# Variants of an antibody Fv against UPF0250 protein CMP95_11285

The target was UPF0250 protein CMP95_11285, from Gammaproteobacteria. Its site comprised a helical face with exposed hydrophobic side chains, together with the neighbouring loops and strands.

Target sequence: MNNRIPLENLKIQFPCEYPIKVIGTTSPKFFMTVMQILLKYDPSLSLAKTSERMSREGKYTSITFQFFAQGEQQLKSMFAELKNCSMVRLVL

Starting Fv: VH: QVQLVQSGAEVKKPGSSVKVSCKASGGTFSKSLMSWVRQAPGQGLEYLGWIMPAGNYTKYNEKFKGRVTITADKSTSTAYMELSSLRSEDTAVYYCARLDIDEELDSLDFYWGQGTMVTVSS VL: DVVMTQSPLSLPVTLGQPASISCRSSQSLLDDKGNNYLYWFQQRPGQSPRRLIYKGSDRSSGVPDRFSGSGSGTDFTLKISRVEAEDVGVYYCMQAVRDIMTFGQGTKLEIK

All structures and changes in binding described here were computed, and none was measured. Binder residues are marked HC (heavy chain) or LC (light chain), and numbering runs sequentially along each chain instead of following an antibody scheme.

In the starting model, the heavy chain covered target Pro28, Phe31, Met32 and Met35 on the helix and formed salt bridges with target Lys29 and Glu52. The light chain lay mainly against the adjoining loops.

## Variant 1: HC p.Asn56Asp

Due to HC p.Asn56Asp, the predicted interaction was reinforced. This CDR-H2 residue only grazed target Leu47, whether as a neutral amide or as a carboxylate of similar size. Elsewhere, LC Asp99 lost contact with target Thr26. The contacts did not explain the gain. The mutation was carried forward.

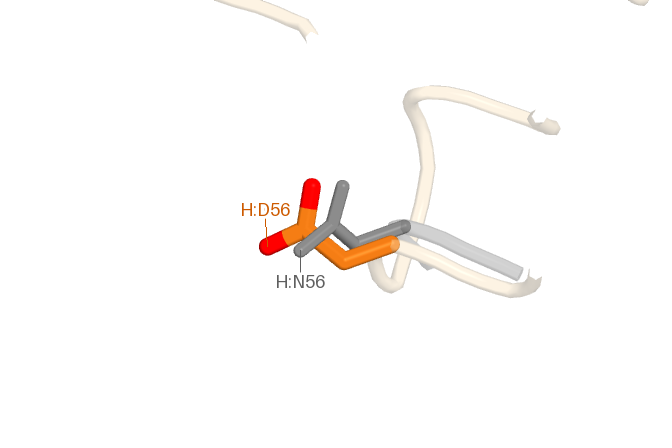
HC p.Asn56Asp, with the old side chain gray and the new one orange; target residues, blue in close-ups, are too distant to be drawn here. Here and below, any dashes link polar atoms that lie close in one sampled model; the description keeps to bonds found in a majority of the models.

## Variant 2: HC p.Asp106Asn

With HC p.Asp106Asn, modelled binding came out weaker than for the best design so far. The CDR-H3 aspartate had formed a salt bridge with target Lys29. Asparagine still reached that lysine through hydrogen bonds, and LC Asp99 regained target Thr26, but neutral hydrogen bonding was apparently a poor substitute for the charge pair. Aspartate was retained.

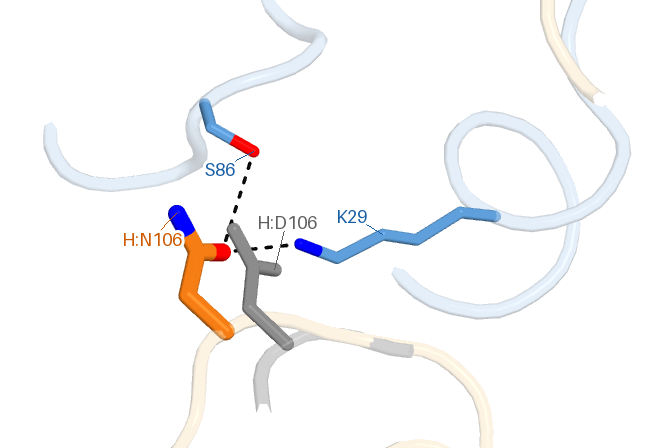
HC p.Asp106Asn beside target Lys29 and Ser86.

## Variant 3: HC p.Lys31Thr

Once HC p.Lys31Thr was in the sequence, predicted affinity was higher. The CDR-H1 lysine had made a backbone hydrogen bond to target Gln36, whereas threonine only brushed target Met32, Gln36 and Leu39. HC Tyr57 exchanged its hydrogen bond to target Glu52 for bonds to target Thr50 and the backbone of target Ser46, while HC Lys59 and LC Asp99 lost contact with target Phe31.

The benefit may have come from this rearrangement, or from having a short, uncharged residue beside the helix. The mutation was kept alongside HC p.Asn56Asp.

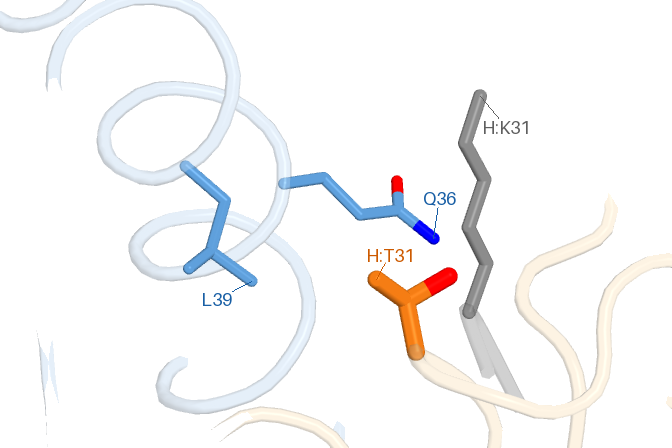
HC p.Lys31Thr with target Gln36 and Leu39.

## Variant 4: HC p.Ala54Glu

HC p.Ala54Glu was expected to weaken binding. In CDR-H2, alanine had scarcely reached target Leu39, and the longer glutamate rested against it. A leucine offers a carboxylate nothing in return for the water it displaces, which probably made the closer contact costly. Alanine stayed.

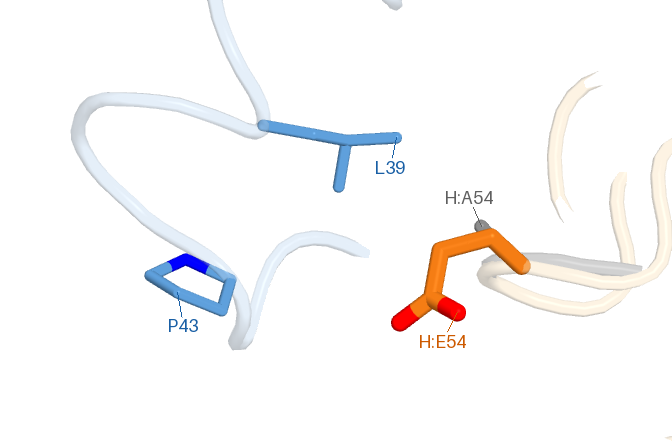
HC p.Ala54Glu near target Leu39 and Pro43.

## Variant 5: HC p.Gly55Pro

The prediction for HC p.Gly55Pro read: probably a neutral change. The CDR-H2 glycine had shared a main-chain hydrogen bond with target Leu47. Proline, which has no amide hydrogen, instead laid its ring against target Met35 and Leu47. Nearby, HC Tyr57 returned from target Ser46 to Glu52, and HC Lys59 regained target Phe31 as HC Met52 lost it. The new packing seemed to balance what was given up, and the mutation was not adopted at this step.

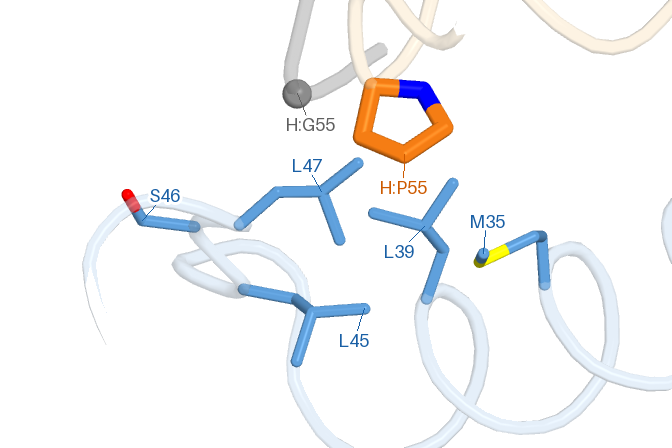
HC p.Gly55Pro among target Met35, Leu39, Leu45, Ser46 and Leu47.

## Variant 6: HC p.Met52Arg, HC p.Leu108Tyr and LC p.Arg98Tyr

As for HC p.Met52Arg, HC p.Leu108Tyr and LC p.Arg98Tyr, this binder was predicted to hold the target far more loosely. Previously, HC Met52 had sat against target Phe31, Met32 and Met35, HC Leu108 had touched target Lys29, and LC Arg98 had hydrogen-bonded to the backbone of target Gly58.

The variant could not be placed reliably, so its contacts were unknown. A charge facing the hydrophobic patch was a plausible liability, but no mutation was isolated. All were dropped.

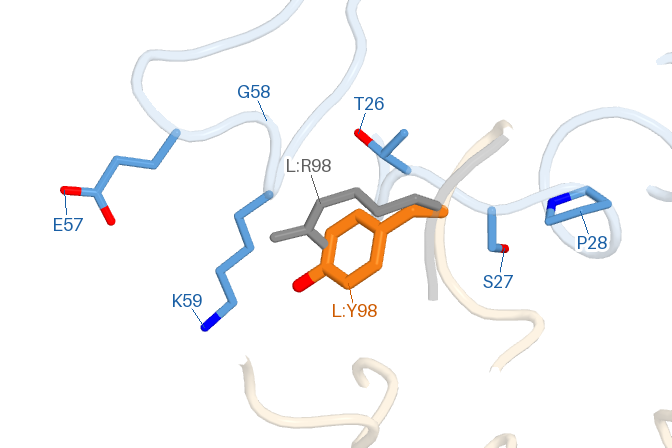
LC p.Arg98Tyr laid onto the earlier design's pose, with target Thr26, Ser27, Pro28, Glu57, Gly58 and Lys59.

## Variant 7: HC p.Leu33Met, HC p.Gly55Pro and HC p.Ile101Leu

Under HC p.Leu33Met, HC p.Gly55Pro and HC p.Ile101Leu, the computed strength of the interaction was essentially undisturbed. HC Met33 in CDR-H1 covered target Pro28 and Met32, as leucine had. HC Pro55 traded the glycine's hydrogen bond for contact with target Met35, Leu39 and Leu45. HC Leu101 in CDR-H3 kept target Thr33 but shifted from target Met32 to Lys29. These nonpolar replacements appeared tolerable as a set, but the best design so far remained unchanged.

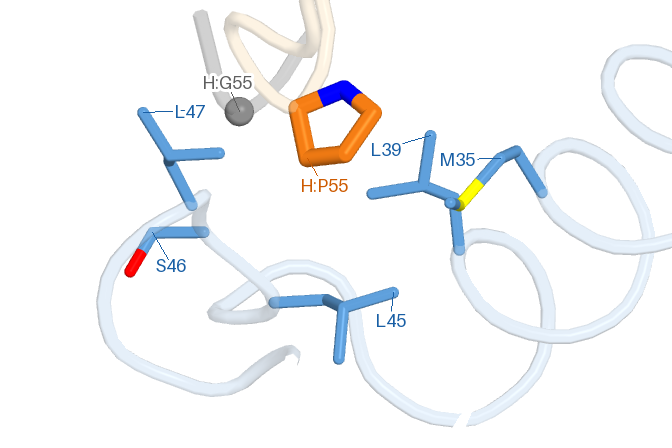
HC p.Gly55Pro with target Met35, Leu39, Leu45, Ser46 and Leu47.

## Variant 8: LC p.Tyr37Leu, LC p.Arg98Gln and LC p.Asp99Ser

With LC p.Tyr37Leu, LC p.Arg98Gln and LC p.Asp99Ser, predicted binding came out far weaker than for the best design so far. The CDR-L1 tyrosine had leaned on target Ser27, while leucine found no lasting partner. In CDR-L3, glutamine lost the arginine's bond to the backbone of target Gly58, and both it and serine only skimmed the surface around target Thr26 and Pro28.

Serine did remove a negative charge from beside target Glu52, but any relief was presumably outweighed by the lost contacts. The set was discarded.

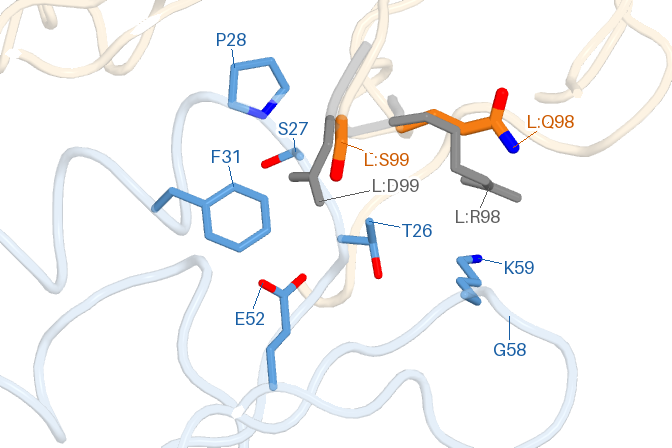
LC p.Arg98Gln and LC p.Asp99Ser with target Thr26, Ser27, Pro28, Phe31, Glu52, Gly58 and Lys59.

## Variant 9: HC p.Asp106Trp

Once HC p.Asp106Trp was in place, computed affinity was much lower. Tryptophan settled against target Ser86 and Met87, and the salt bridge to target Lys29 disappeared. Together with the asparagine result, this suggested that the position needed its negative charge, and that added nonpolar surface could not replace it. Aspartate was again retained.

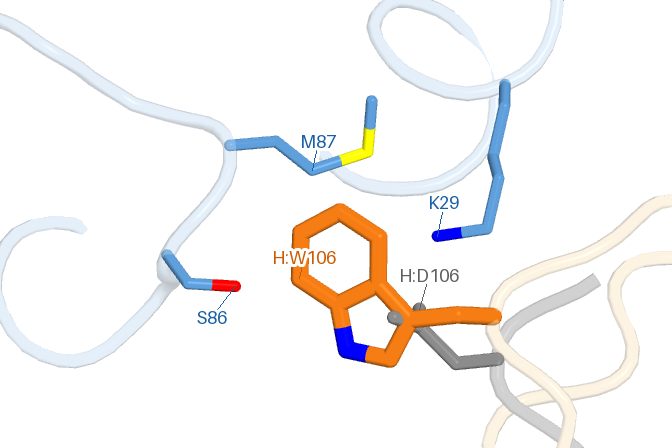
HC p.Asp106Trp beside target Lys29, Ser86 and Met87.

## Variant 10: HC p.Tyr57Thr

HC p.Tyr57Thr was expected to weaken binding greatly. The CDR-H2 tyrosine had fitted against target Phe31, Met35, Ser46, Leu47 and Thr50, hydrogen-bonding to that threonine and to the serine's backbone. No dependable bound arrangement emerged for the variant. Threonine has a hydroxyl too, but was probably too short to span this surface. It was not kept.

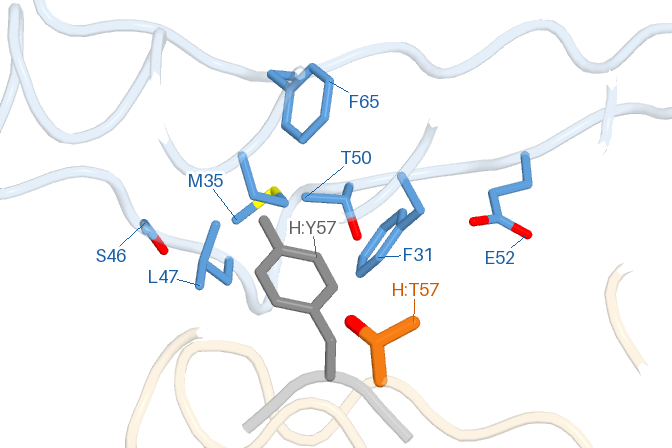
HC p.Tyr57Thr with target Phe31, Met35, Ser46, Leu47, Thr50, Glu52 and Phe65.

## Variant 11: HC p.Asp56Gln, HC p.Asp100Asn and LC p.Asp99Thr

The prediction for HC p.Asp56Gln, HC p.Asp100Asn and LC p.Asp99Thr read: probably a much worse binder. HC Gln56 lost a faint contact with target Leu47, and HC Asn100 in CDR-H3 remained marginal to target Met32. LC Thr99 removed the like charge near target Glu52 and lightly touched target Thr26, Ser27 and Pro28.

Among other shifts, HC Gly55 lost its bond to target Leu47 and HC Tyr57 left target Met35. The mutated residues' own contacts hardly explained so large a loss; altered loop shape or net charge may have contributed. The aspartates stayed.

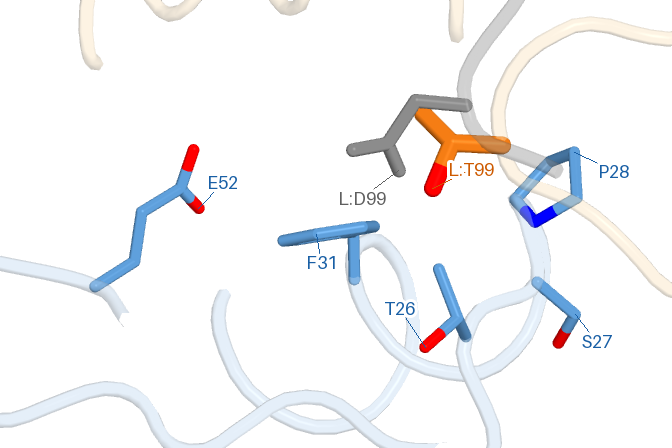
LC p.Asp99Thr near target Thr26, Ser27, Pro28, Phe31 and Glu52.

## Variant 12: HC p.Gly55Lys, LC p.Arg98Lys and LC p.Asp99Arg

Regarding HC p.Gly55Lys, LC p.Arg98Lys and LC p.Asp99Arg, the modelled binder held the target far more loosely. Yet the new contacts looked reasonable. HC Lys55 touched target Leu47 and bonded to the backbone of target Leu45, LC Lys98 preserved the bond to target Gly58, and LC Arg99 met target Phe31 and formed a salt bridge with target Glu52.

However, the glycine's main-chain bond was gone, HC Leu33 left target Pro28, and HC Tyr57 left target Met35. Disturbed packing and added positive charge near nonpolar residues may have cost more than the salt bridge supplied. None was carried forward.

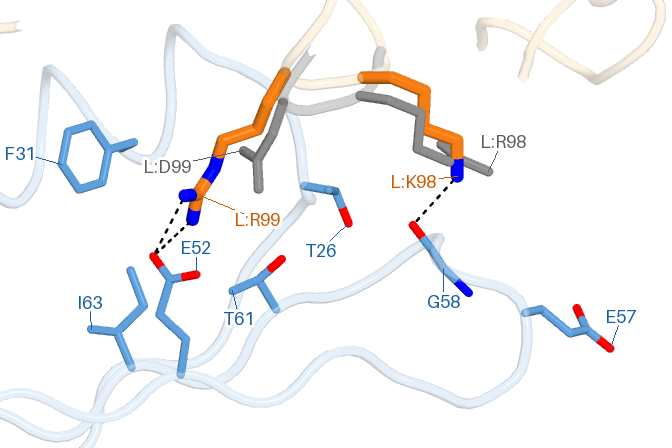
LC p.Asp99Arg and LC p.Arg98Lys with target Thr26, Phe31, Glu52, Glu57, Gly58, Thr61 and Ile63.

## Variant 13: HC p.Tyr57Val

Due to HC p.Tyr57Val, the predicted interaction was severely undermined. As with threonine, the model gave no trustworthy placement on the target. Hydrophobicity alone seemed insufficient, since a short branched side chain could offer neither the tyrosine's reach across target Phe31, Met35 and Leu47 nor its hydrogen bonds. Tyrosine stayed.

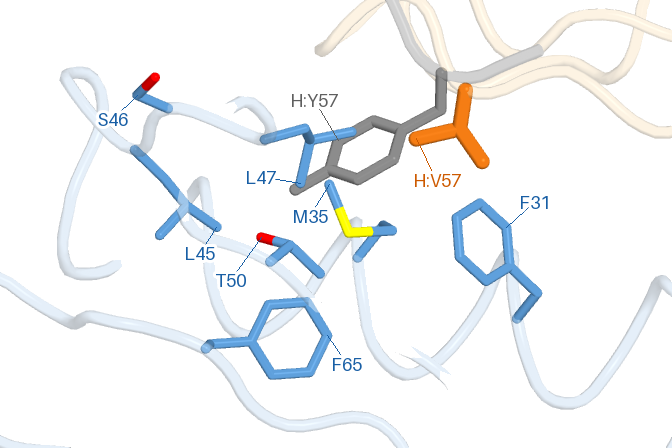
HC p.Tyr57Val with target Phe31, Met35, Leu45, Ser46, Leu47, Thr50 and Phe65.

## Variant 14: HC p.Tyr57His

With HC p.Tyr57His, computed binding came out far weaker than for the best design so far. Histidine kept contact with target Phe31 and Leu47 but lost target Met35 and the hydrogen bonds to target Ser46 and Thr50. Taken together, the replacements suggested that this position needed both a large ring and the hydroxyl at its tip. Histidine was rejected.

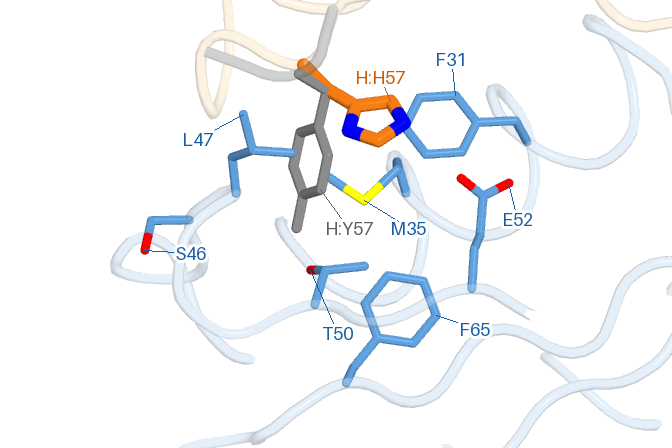
HC p.Tyr57His among target Phe31, Met35, Ser46, Leu47, Thr50, Glu52 and Phe65.

## Variant 15: HC p.Leu33Tyr, HC p.Met52Phe and LC p.Asp99Met

Once HC p.Leu33Tyr, HC p.Met52Phe and LC p.Asp99Met were in the sequence, expected affinity was much lower. HC Leu33 and HC Met52 had together covered target Pro28, Phe31, Met32 and Met35, while LC Asp99 had sat near target Glu52. The new complex was too uncertain for contacts to be assigned. The aromatic rings may have crowded the helix, though their effect could not be separated from the methionine's. The set was dropped.

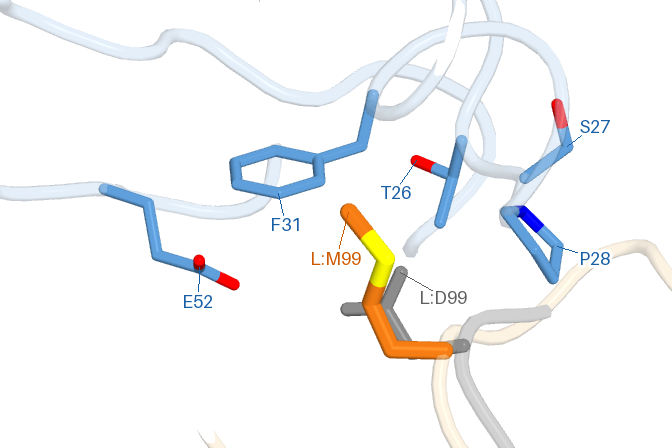
LC p.Asp99Met with target Thr26, Ser27, Pro28, Phe31 and Glu52.

## Variant 16: HC p.Leu108Trp

HC p.Leu108Trp was expected to weaken binding sharply. The CDR-H3 leucine had rested on target Lys29, and tryptophan spread onto target Pro28 and Met32 as well. Meanwhile, HC Leu33 and LC Met101 lost target Pro28, and HC Met52 lost target Phe31. The bulky indole apparently gained its contacts by displacing its neighbours. Leucine was retained.

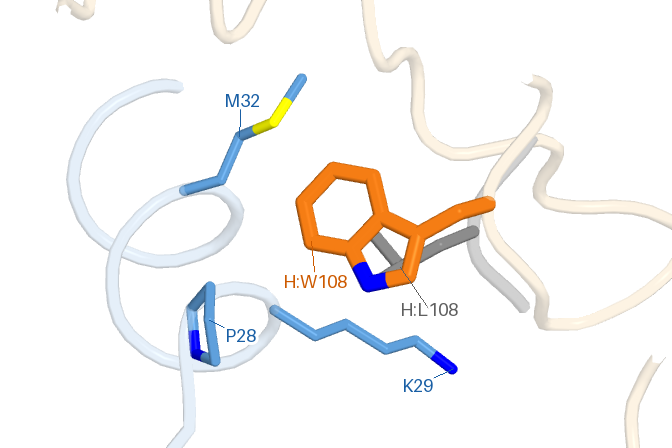
HC p.Leu108Trp beside target Pro28, Lys29 and Met32.

## Variant 17: HC p.Met52Ile, HC p.Gly55Pro and LC p.Asp32Pro

The prediction for HC p.Met52Ile, HC p.Gly55Pro and LC p.Asp32Pro read: probably a better binder. HC Ile52 kept target Phe31 and Met32 but released target Met35. HC Pro55 covered that methionine, along with target Leu39 and Leu47, in place of the glycine's hydrogen bond. In CDR-L1, proline touched target Thr25, giving up the aspartate's salt bridges to target Lys59 and Arg89 and its hydrogen bond to target Tyr60. HC Tyr57 switched its hydrogen bonding back to target Glu52.

Since HC p.Gly55Pro alone had been neutral, the gain presumably involved at least one companion mutation. Complementary packing or stiffer loops were possible reasons. All three were kept.

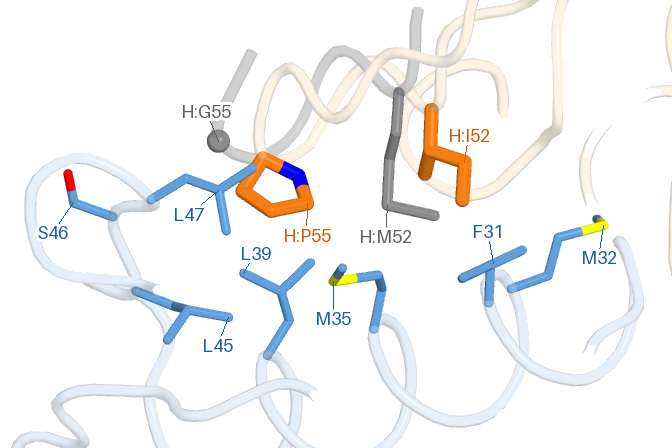
HC p.Met52Ile and HC p.Gly55Pro with target Phe31, Met32, Met35, Leu39, Leu45, Ser46 and Leu47.

## The resulting design

Variant 17 was the best overall, with predicted binding far better than the start. It carried HC p.Lys31Thr, HC p.Met52Ile, HC p.Gly55Pro, HC p.Asn56Asp and LC p.Asp32Pro, and its interface was modelled with confidence.

Final Fv: VH: QVQLVQSGAEVKKPGSSVKVSCKASGGTFSTSLMSWVRQAPGQGLEYLGWIIPAPDYTKYNEKFKGRVTITADKSTSTAYMELSSLRSEDTAVYYCARLDIDEELDSLDFYWGQGTMVTVSS VL: DVVMTQSPLSLPVTLGQPASISCRSSQSLLDPKGNNYLYWFQQRPGQSPRRLIYKGSDRSSGVPDRFSGSGSGTDFTLKISRVEAEDVGVYYCMQAVRDIMTFGQGTKLEIK

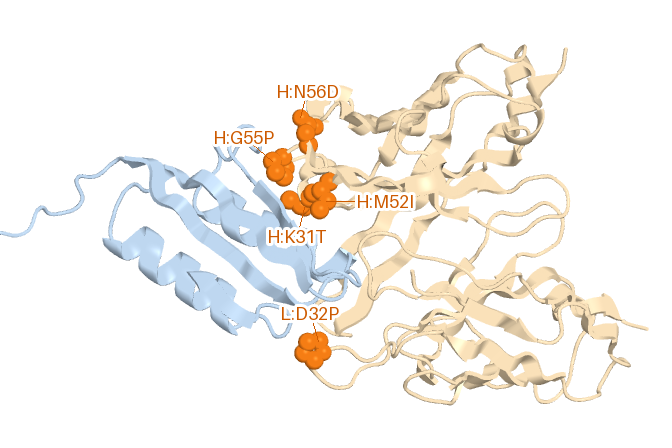
The whole final complex, with the target pale blue, the binder pale orange and the side chains that differ from the start as orange spheres.

## What the predictions favored

The predictions favored close nonpolar cover over target Pro28, Phe31, Met32, Met35, Leu39 and Leu47. Medium-sized aliphatic residues suited HC 33, 52, 101 and 108 along the helix, and proline fitted at HC 55. The clearest preferences were tyrosine at HC 57, for packing and hydrogen bonding together, and aspartate at HC 106, opposite target Lys29. At the rim, threonine at HC 31 and aspartate at HC 56 each helped despite little direct contact when introduced. HC Trp50 on target Phe31 and HC Lys59 paired with target Glu52 also belonged to the interface, but were never varied.

On the light chain, the favored design had Pro32 and kept Tyr37, Arg98 and Asp99, although these positions were changed only in combinations. The predictions argued against shrinking HC Tyr57, neutralizing HC Asp106, placing a carboxylate against target Leu39, or forcing a bulky aromatic into HC 108. An added contact or salt bridge was no guarantee of better predicted binding, particularly when the packing around it suffered.